User: The target is a cold-shock protein from Alphaproteobacteria: MQSSSPAESATTGVTAKVKWFNPAKGFGFVEPTDGTPDAFLHVSVVQRAGLRTLRQGATLICDLSSGPRGPQVSSIERVDDSTVQDDLPEPSNGEETIVEGEIKFFAVDKGYGFGMPVDGGDDIFVGIGALQRSNLDRLESGQRVRLHVRPGTKGPMAVRVEILSSPAQPAESPHSFQEKP

The starting design is a 94-residue minibinder: SVDKYIEELAELISENEIAIVLTEIQKLEEGYGNKELYEIASALQDFLKEKYMKGEKKASKKEVKKALKKILKKAKKKVAEQFLKDMIKELKKQ

The two are predicted to dock like this:
């Protein structure tokens, strides 16, 4: 049986589920499966693991350390995305519509944007959560998308995004989000 | 009124660990289909993240009230009330 290292309260090889991670804010929390309180996850730890973001519901094998504000993730050894659920953990499910549209804009530094339905309906809010559920970290204006839409608090919101095509290509940098739509 | 809701929310936030409040704000952000509501939630999250990173486990009611008044200063009354009620509802479940 291995005890904690001297001078610290570290726990290695902990299984934890990503509760949420907001790449625009640079942090989130994981939920250890052993009942330990939610542990803080800073983007620097994610980056040191070679990742840009983490999906809600993914399973981590990670090390935790105690800090003055509670447990925190000190390193990520492994990420298993197979535990990510397609359905949202929030309620309001069962009334999804699929809307084809075009991205109006997405402000990476703020973590949100809007899609314009091709049929002329109201603009659809696209938050960082929808991108995370779609394994994306950004969208570009003019990208054609298929939005999975639910009613939000103050209007329709996308819960998942599929990129159908890149916008007409800029000469030097054809960055569509390089996902497999 | 907005001031009454600010007082109530500040009390609830100060009674909870900042980590819990940050998670509830994140949940609301993901459900808002409104730019103004999203940005208010995001600003409160920034304020509390800063305190959390400095090692605070709970934010003081006084500081939260000050932050909420600043964040909501330019918000329309209906938007401010909607945000405040949403947060109060979620934190009362804690």
């Amino acid at each position: 049986m291995q005890s904690s290292s001297p001078a610290e309260s570290a726990t290695t090889g902990v299984t934890a589920k990503v509760k949420w991670f907001n790449p625009a804010k640079g942090f989130g929390f994981v939920e250890p499966t052993d009942g330990t309180p939610d542990a803080f996850l800073h983007v620097s730890v994610v980056q040191r693991a070679g990742l840009r973001t983490l999906r809600q519901g993914a399973t981590l094998i990670c090390d935790l350390s105690s800090g003055p504000r509670g447990p925190q993730v000190s390193s990520i050894e492994r990420v298993d995305d197979s535990t990510v659920q397609d359905d949202l953990p929030e309620p309001s499910n069962g009334e999804e519509t699929i809307v084809e549209g075009e991205i109006k804009f997405f402000a990476v530094d703020k973590g949100y944007g809007f899609g314009m339905p091709v049929d002329g309906g109201d603009d659809i809010f696209v938050g960082i959560g929808a991108l995370q559920r779609s394994n994306l970290d950004r969208l570009e204006s003019g990208q054609r998308v298929r939005l999975h839409v639910r009613p939000g608090t103050k209007g329709p919101m996308a819960v998942r995004v599929e990129i159908l095509s890149s916008p007409a290509q800029p000469a030097e940098s054809p960055h569509s989000f390089q996902e497999k739509p | 009124s907005v001031d009454k809701y600010i007082e109530e929310l500040a009390e609830l936030i100060s009674e909870n660990e900042i980590a819990i409040v940050l998670t509830e704000i994140q949940k609301l952000e993901e459900g808002y289909g409104n730019k103004e509501l999203y940005e208010i939630a995001s600003a409160l999250q920034d304020f509390l993240k800063e305190k959390y990173m400095k090692g605070e486990k709970k934010a003081s009611k006084k500081e939260v009230k000050k932050a909420l008044k600043k964040i909501l200063k330019k918000a329309k009354k209906k938007v401010a009330e909607q945000f405040l009620k949403d947060m109060i509802k979620e934190l009362k479940k804690q």

Where do they meet?

Expert: The binder's second and third helices cover target strands bearing Trp20, Phe27, Phe29 and Phe40, beside the target's Lys25. The third helix and the loop before it also reach another patch, around target Tyr112, Phe125 and Lys154. All structures and outcomes here are computed, with each effect judged by a model's score and nothing measured in a lab.

User: What does binder Gly33 to Val do?

Expert: Gly33, in that loop, grazes target Phe125 and Lys154 through Met157. The edit is expected to reduce affinity greatly, so the start remains the running best. Valine rests against target Gly152, Lys154 and Met157, but the loop may need glycine's small size or flexibility.

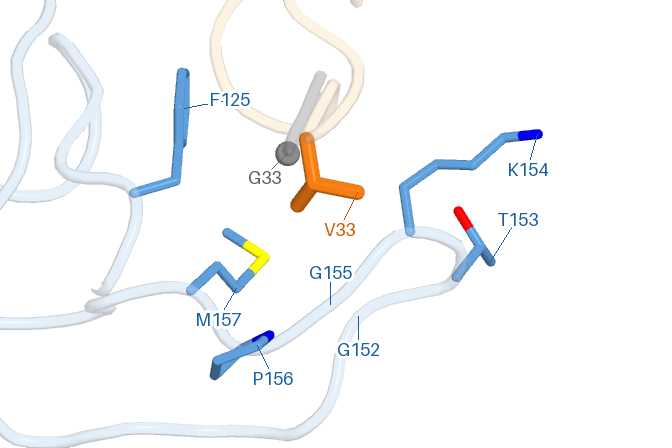
Binder Gly33 to Val near target Phe125, Lys154 and Met157, with the old residue gray, the new one orange and target residues blue. Here and below, any dashes link polar atoms that lie close in one sampled model; the text counts only contacts that most of the models share.

User: How about binder Ala19 to Asn with Tyr52 to Trp?

Expert: Ala19 in helix 2 touches target Phe29, while Tyr52 in helix 3 meets target Phe29, Phe40 and Arg69. The pair is far inferior by the score and is dropped. Both new residues keep those partners, so the contacts offer no explanation, and neither edit can be blamed alone.

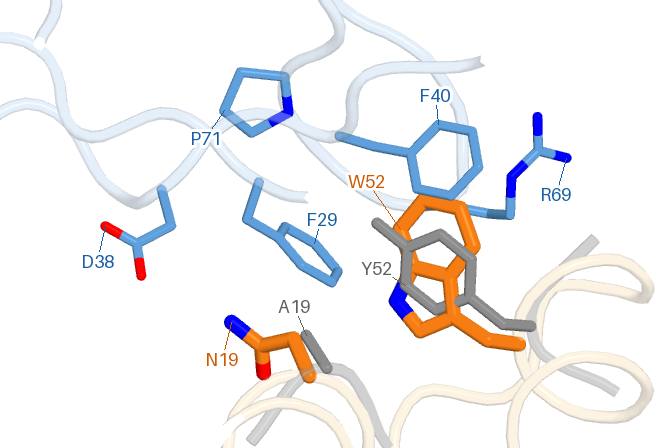
Binder Tyr52 to Trp and Ala19 to Asn beside target Phe29, Phe40 and Arg69.

User: And binder Gly31 to Tyr?

Expert: Gly31 ends helix 2, just brushing target Met157. Tyrosine is predicted to be tolerated, with no gain, and is not kept. It makes the same faint contact, suggesting that the ring finds little to rest on.

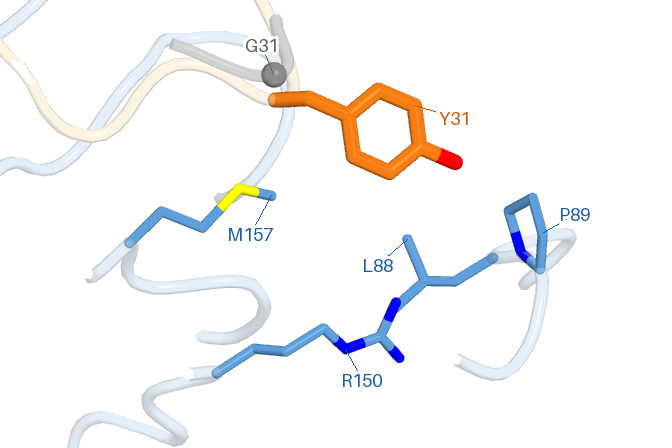
Binder Gly31 to Tyr with target Pro89, Arg150 and Met157.

User: What if binder Glu39 changes to Lys?

Expert: Glu39 in helix 3 lies against target Tyr112 and hydrogen-bonds to it. The predicted effect is neutral, and glutamate stays. Lysine hardly reaches that tyrosine, while binder Asp86 gains a salt bridge to target Lys154, which may offset the loss.

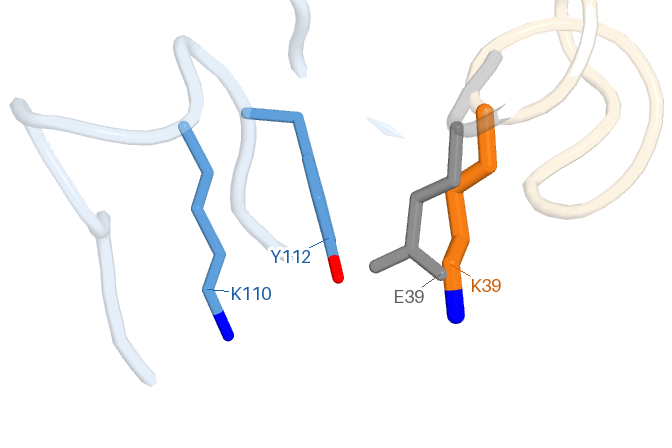
Binder Glu39 to Lys near target Lys110 and Tyr112.

User: How does binder Tyr52 to His fare?

Expert: The tyrosine sits against target Phe29, Phe40 and Arg69. With histidine, the design is about as likely to bind, by the model, so the running best is unchanged. Those contacts all persist, suggesting that a smaller aromatic ring can do the same job.

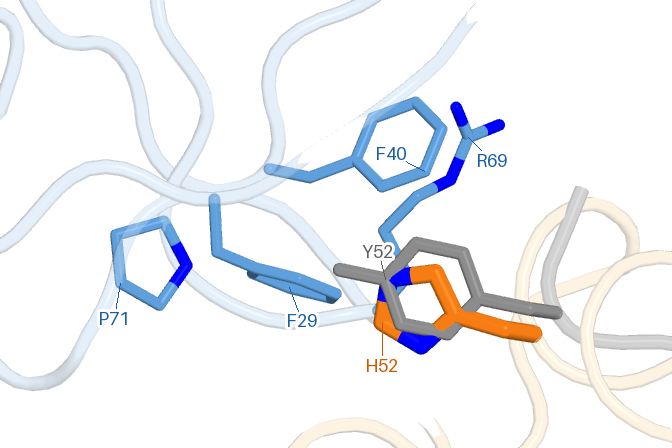
Binder Tyr52 to His among target Phe29, Phe40 and Arg69.

User: What about binder Gln26 to Met with Leu37 to Ile?

Expert: Gln26 in helix 2 leans on target Trp20 and hydrogen-bonds to target Asn22; Leu37 in helix 3 touches target Lys154. Together the edits are predicted to be very damaging, and neither is kept. The model cannot place this binder reliably, so its new contacts are unknown. Losing the glutamine amide or putting a beta-branched residue in a helix could matter, but the trial cannot separate them.

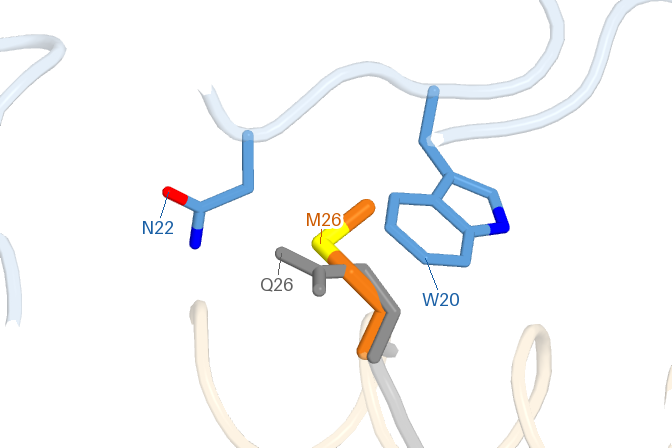
Binder Gln26 to Met with target Trp20 and Asn22.

User: What follows from binder Ser42 to Trp?

Expert: Ser42 in helix 3 hydrogen-bonds to target Lys25 through both backbone and side chain. Expected affinity is about the same, and serine stays. Tryptophan retains the backbone bond and lies against target Ala24, Lys25 and Lys110, while binder Asp46 loses its salt bridge to target Lys25. Added packing may balance the lost polar contacts.

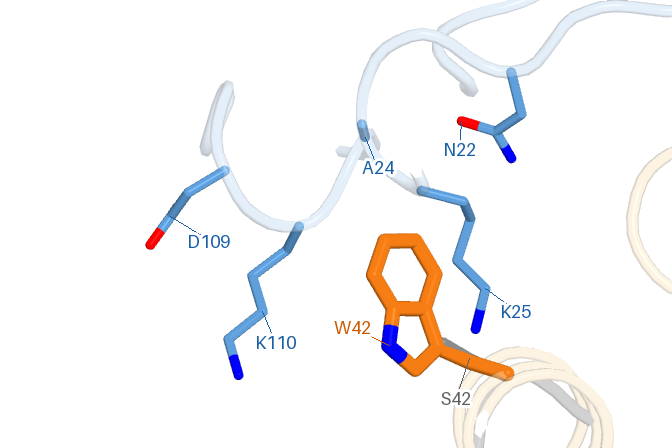
Binder Ser42 to Trp beside target Ala24, Lys25 and Lys110.

User: And binder Glu29 to Asp?

Expert: Glu29 in helix 2 lightly contacts target Asn22 and Lys25. The predicted effect is negative, so the edit is set aside. Aspartate has no consistent target partner, although binder Met53 gains contact with target Arg69. The shorter acid probably cannot reach the polar pair.

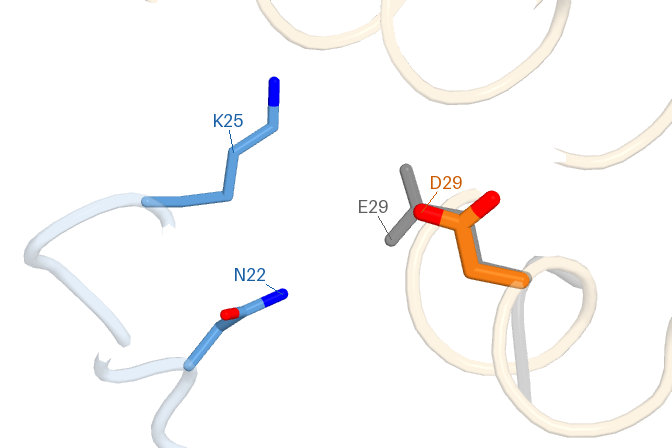
Binder Glu29 to Asp near target Asn22 and Lys25.

User: What happens with binder Leu22 to Thr?

Expert: Leu22 in helix 2 nestles against target Phe27 and Phe29. The variant is less likely to bind, by the model, and leucine remains. Threonine touches target Trp20 and Phe27 but leaves Phe29. Among other shifts, binder Tyr38 loses its hydrogen bond to the backbone of target Lys110. A small polar residue probably covers this aromatic surface less well.

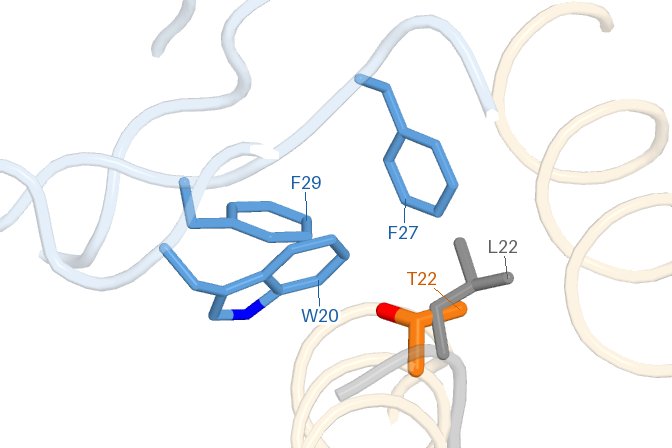
Binder Leu22 to Thr with target Trp20, Phe27 and Phe29.

User: How about binder Met53 to Tyr?

Expert: Met53 in helix 3 rests on target Phe40. Tyrosine is inferior by the score and is not adopted. It meets the same phenylalanine, while binder Tyr38 loses its bond to the target Lys110 backbone. A rigid ring might shift the binder, but the local contacts do not settle this.

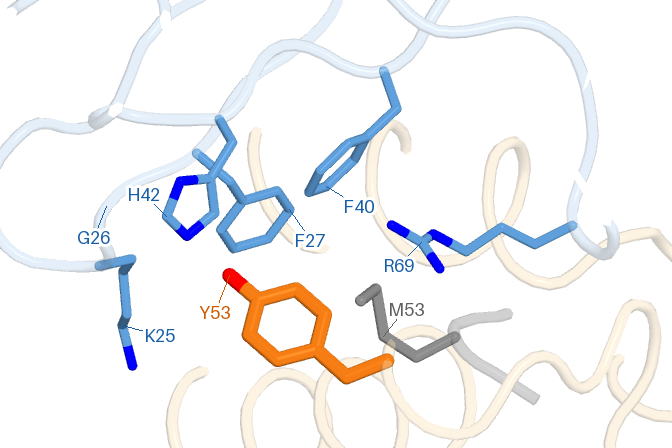
Binder Met53 to Tyr near target Phe27, Phe40 and His42.

User: What does binder Glu30 to Asp do?

Expert: Glu30 in helix 2 skims target Gln56, Gly129, Gln132, Arg133 and Met157. The edit is expected to enhance affinity and enters the running best. Aspartate only brushes target Gly129 and Met157 in this structure. A shorter acid may fit more easily, though no new contact explains the gain.

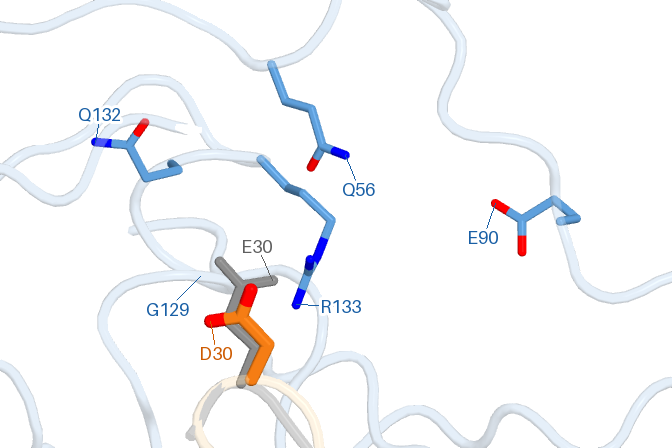
Binder Glu30 to Asp beside target Gly129, Gln132 and Arg133.

User: On that background, what about binder Tyr32 to Phe?

Expert: Tyr32, in the loop, lies along target Lys154. The predicted effect is strongly negative, so tyrosine stays. Phenylalanine only grazes target Phe125 and Met157. Binder Leu37 and Gln82 also lose target Lys154, with the glutamine moving to target Thr153. The hydroxyl may help orient the ring and its surroundings.

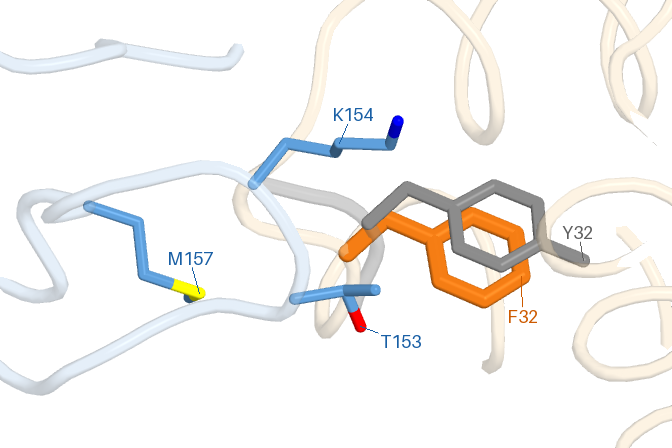
Binder Tyr32 to Phe with target Thr153, Lys154 and Met157.

User: And binder Tyr52 to Thr?

Expert: The ring spans target Phe29, Phe40 and Arg69. Replacing it is expected to reduce affinity, and the edit is discarded. Threonine reaches only target Phe40. Binder Ser42 also loses its backbone bond to target Lys25, and binder Gln82 leaves target Lys154. Since histidine is tolerated, a ring's broad surface seems useful here.

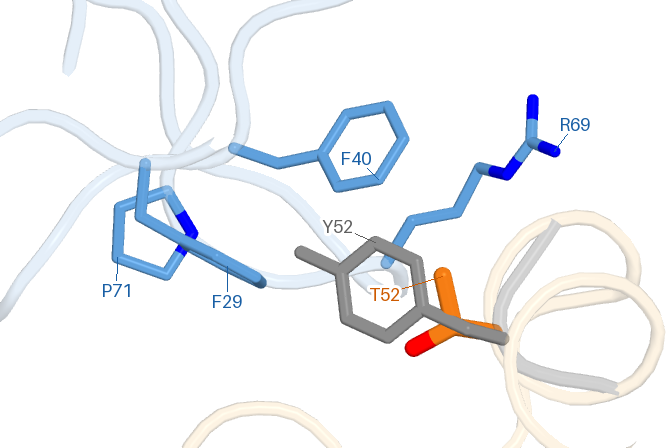
Binder Tyr52 to Thr among target Phe29, Phe40 and Arg69.

User: How does binder Gln45 to Met fare?

Expert: Gln45 in helix 3 touches target Phe27. Methionine is predicted to be advantageous and is carried forward with Asp30. It contacts both Phe27 and Lys25 of the target. Its flexible, nonpolar chain probably suits the aromatic ring and the lysine's hydrocarbon stem better than an amide does.

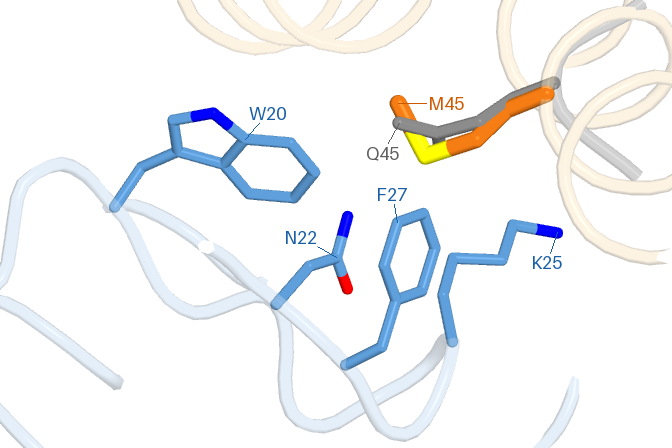
Binder Gln45 to Met beside target Lys25 and Phe27.

User: What about binder Val2 to Ile with Tyr38 to Phe?

Expert: Val2 in helix 1 has no lasting target contact. Tyr38 in helix 3 meets target Tyr112 and Phe125 and hydrogen-bonds to the backbone of target Gly111. The pair is superior by the score, so both join the running best. Ile2 still lacks a steady partner, while Phe38 gives up the hydrogen bond and sits against target Gly111, Tyr112 and Phe125. Nonpolar packing may suffice there, but neither edit is tested alone.

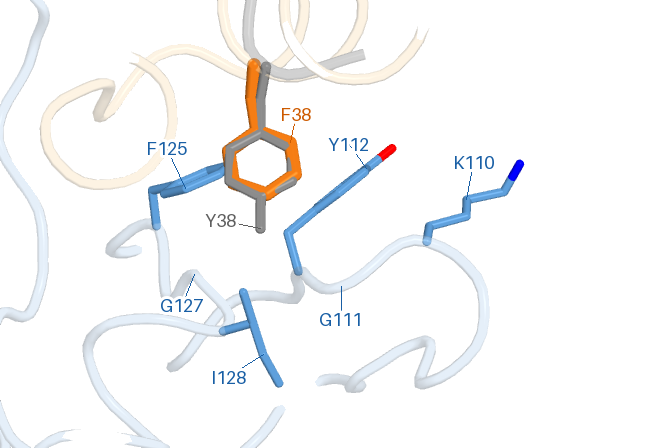
Binder Tyr38 to Phe with target Gly111, Tyr112 and Phe125.

User: What happens with binder Ser42 to Gln?

Expert: Serine still bonds to target Lys25 through backbone and side chain. By the model, glutamine makes the design less likely to bind, so it is left out. It touches that lysine and bonds to the backbone of target Lys110, but both original bonds disappear. The tolerated tryptophan keeps the backbone bond, which may explain the difference.

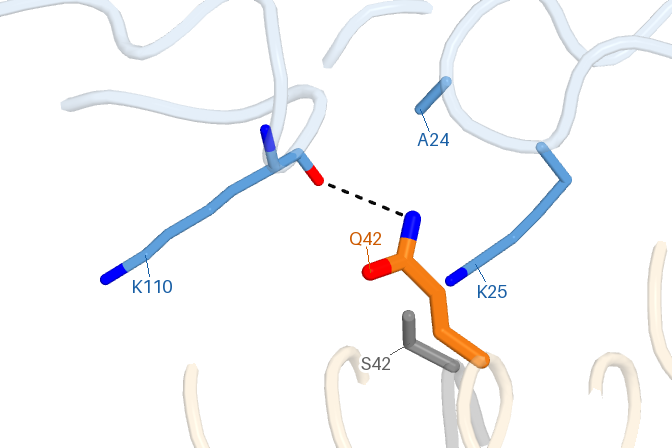
Binder Ser42 to Gln near target Ala24, Lys25 and Lys110.

User: And binder Asp30 to Pro with Glu39 to Ile?

Expert: In the running best, Asp30 now forms a salt bridge with target Arg133, and Glu39 touches and hydrogen-bonds to target Tyr112. The combination is predicted to be severely damaging and is dropped. Proline merely brushes target Met157, isoleucine scarcely meets target Tyr112, and binder Ser42 loses its backbone bond. Lost polar contacts and proline's strain on a helix are both plausible causes.

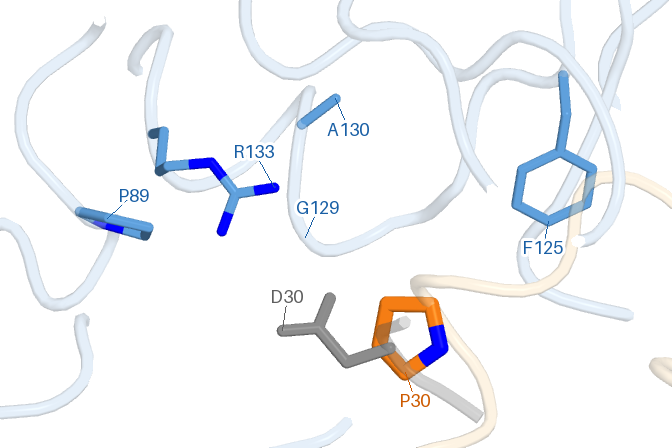
Binder Asp30 to Pro beside target Gly129, Ala130 and Arg133.

User: How about binder Glu29 to Ser with Gly33 to His?

Expert: Glu29 now hydrogen-bonds to target Asn22, and Gly33 bonds backbone to backbone with target Lys154. The predicted effect is negative, and neither edit is retained. Serine has no stable target contact, while histidine meets target Phe125, Lys154 and Met157 and bonds to that lysine's backbone. Binder Glu39 gains a salt bridge to target Lys110, but binder Ser42 loses its backbone bond. Either edit could contribute, given the earlier trials at these positions.

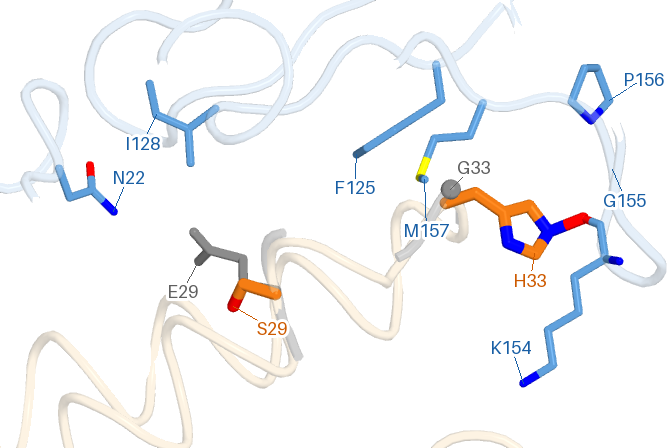
Binder Gly33 to His and Glu29 to Ser with target Asn22, Phe125, Lys154 and Met157.

User: Which design is best overall?

Expert: The binder carrying Val2 to Ile, Glu30 to Asp, Tyr38 to Phe and Gln45 to Met is far superior to the start by the score, and its interface is predicted with confidence. Its sequence is: SIDKYIEELAELISENEIAIVLTEIQKLEDGYGNKELFEIASALMDFLKEKYMKGEKKASKKEVKKALKKILKKAKKKVAEQFLKDMIKELKKQ

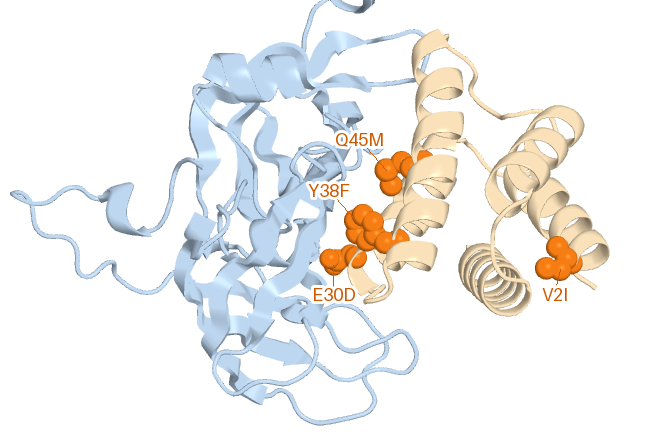
The final complex, with the target pale blue, the binder pale orange and side chains that differ from the start as orange spheres.

User: What does this target want from a binder?

Expert: The predictions favor nonpolar cover for target Phe27, Phe29 and Phe40, supplied by binder Ala19, Leu22, Met45, Met53 and a tyrosine or histidine at 52. Binder Phe38 provides a ring for target Tyr112 and Phe125, though its predicted benefit is seen only alongside Ile2.

Polar contacts surround that packing in the favored design. Binder Thr23 bonds to target Trp20, binder Gln26 and Glu29 to target Asn22, binder Ser42 and Asp46 to target Lys25, and binder Asp30 to target Arg133. The binder loop does best with Tyr32 and Gly33 against target Lys154, while binder positions 31, 39 and 42 each tolerate a very different residue.

The predictions argue against threonine at binder positions 22 or 52, aspartate at 29, glutamine at 42 and tyrosine at 53. Among single edits, they most strongly disfavor removing the hydroxyl of binder Tyr32 or replacing binder Gly33 with valine.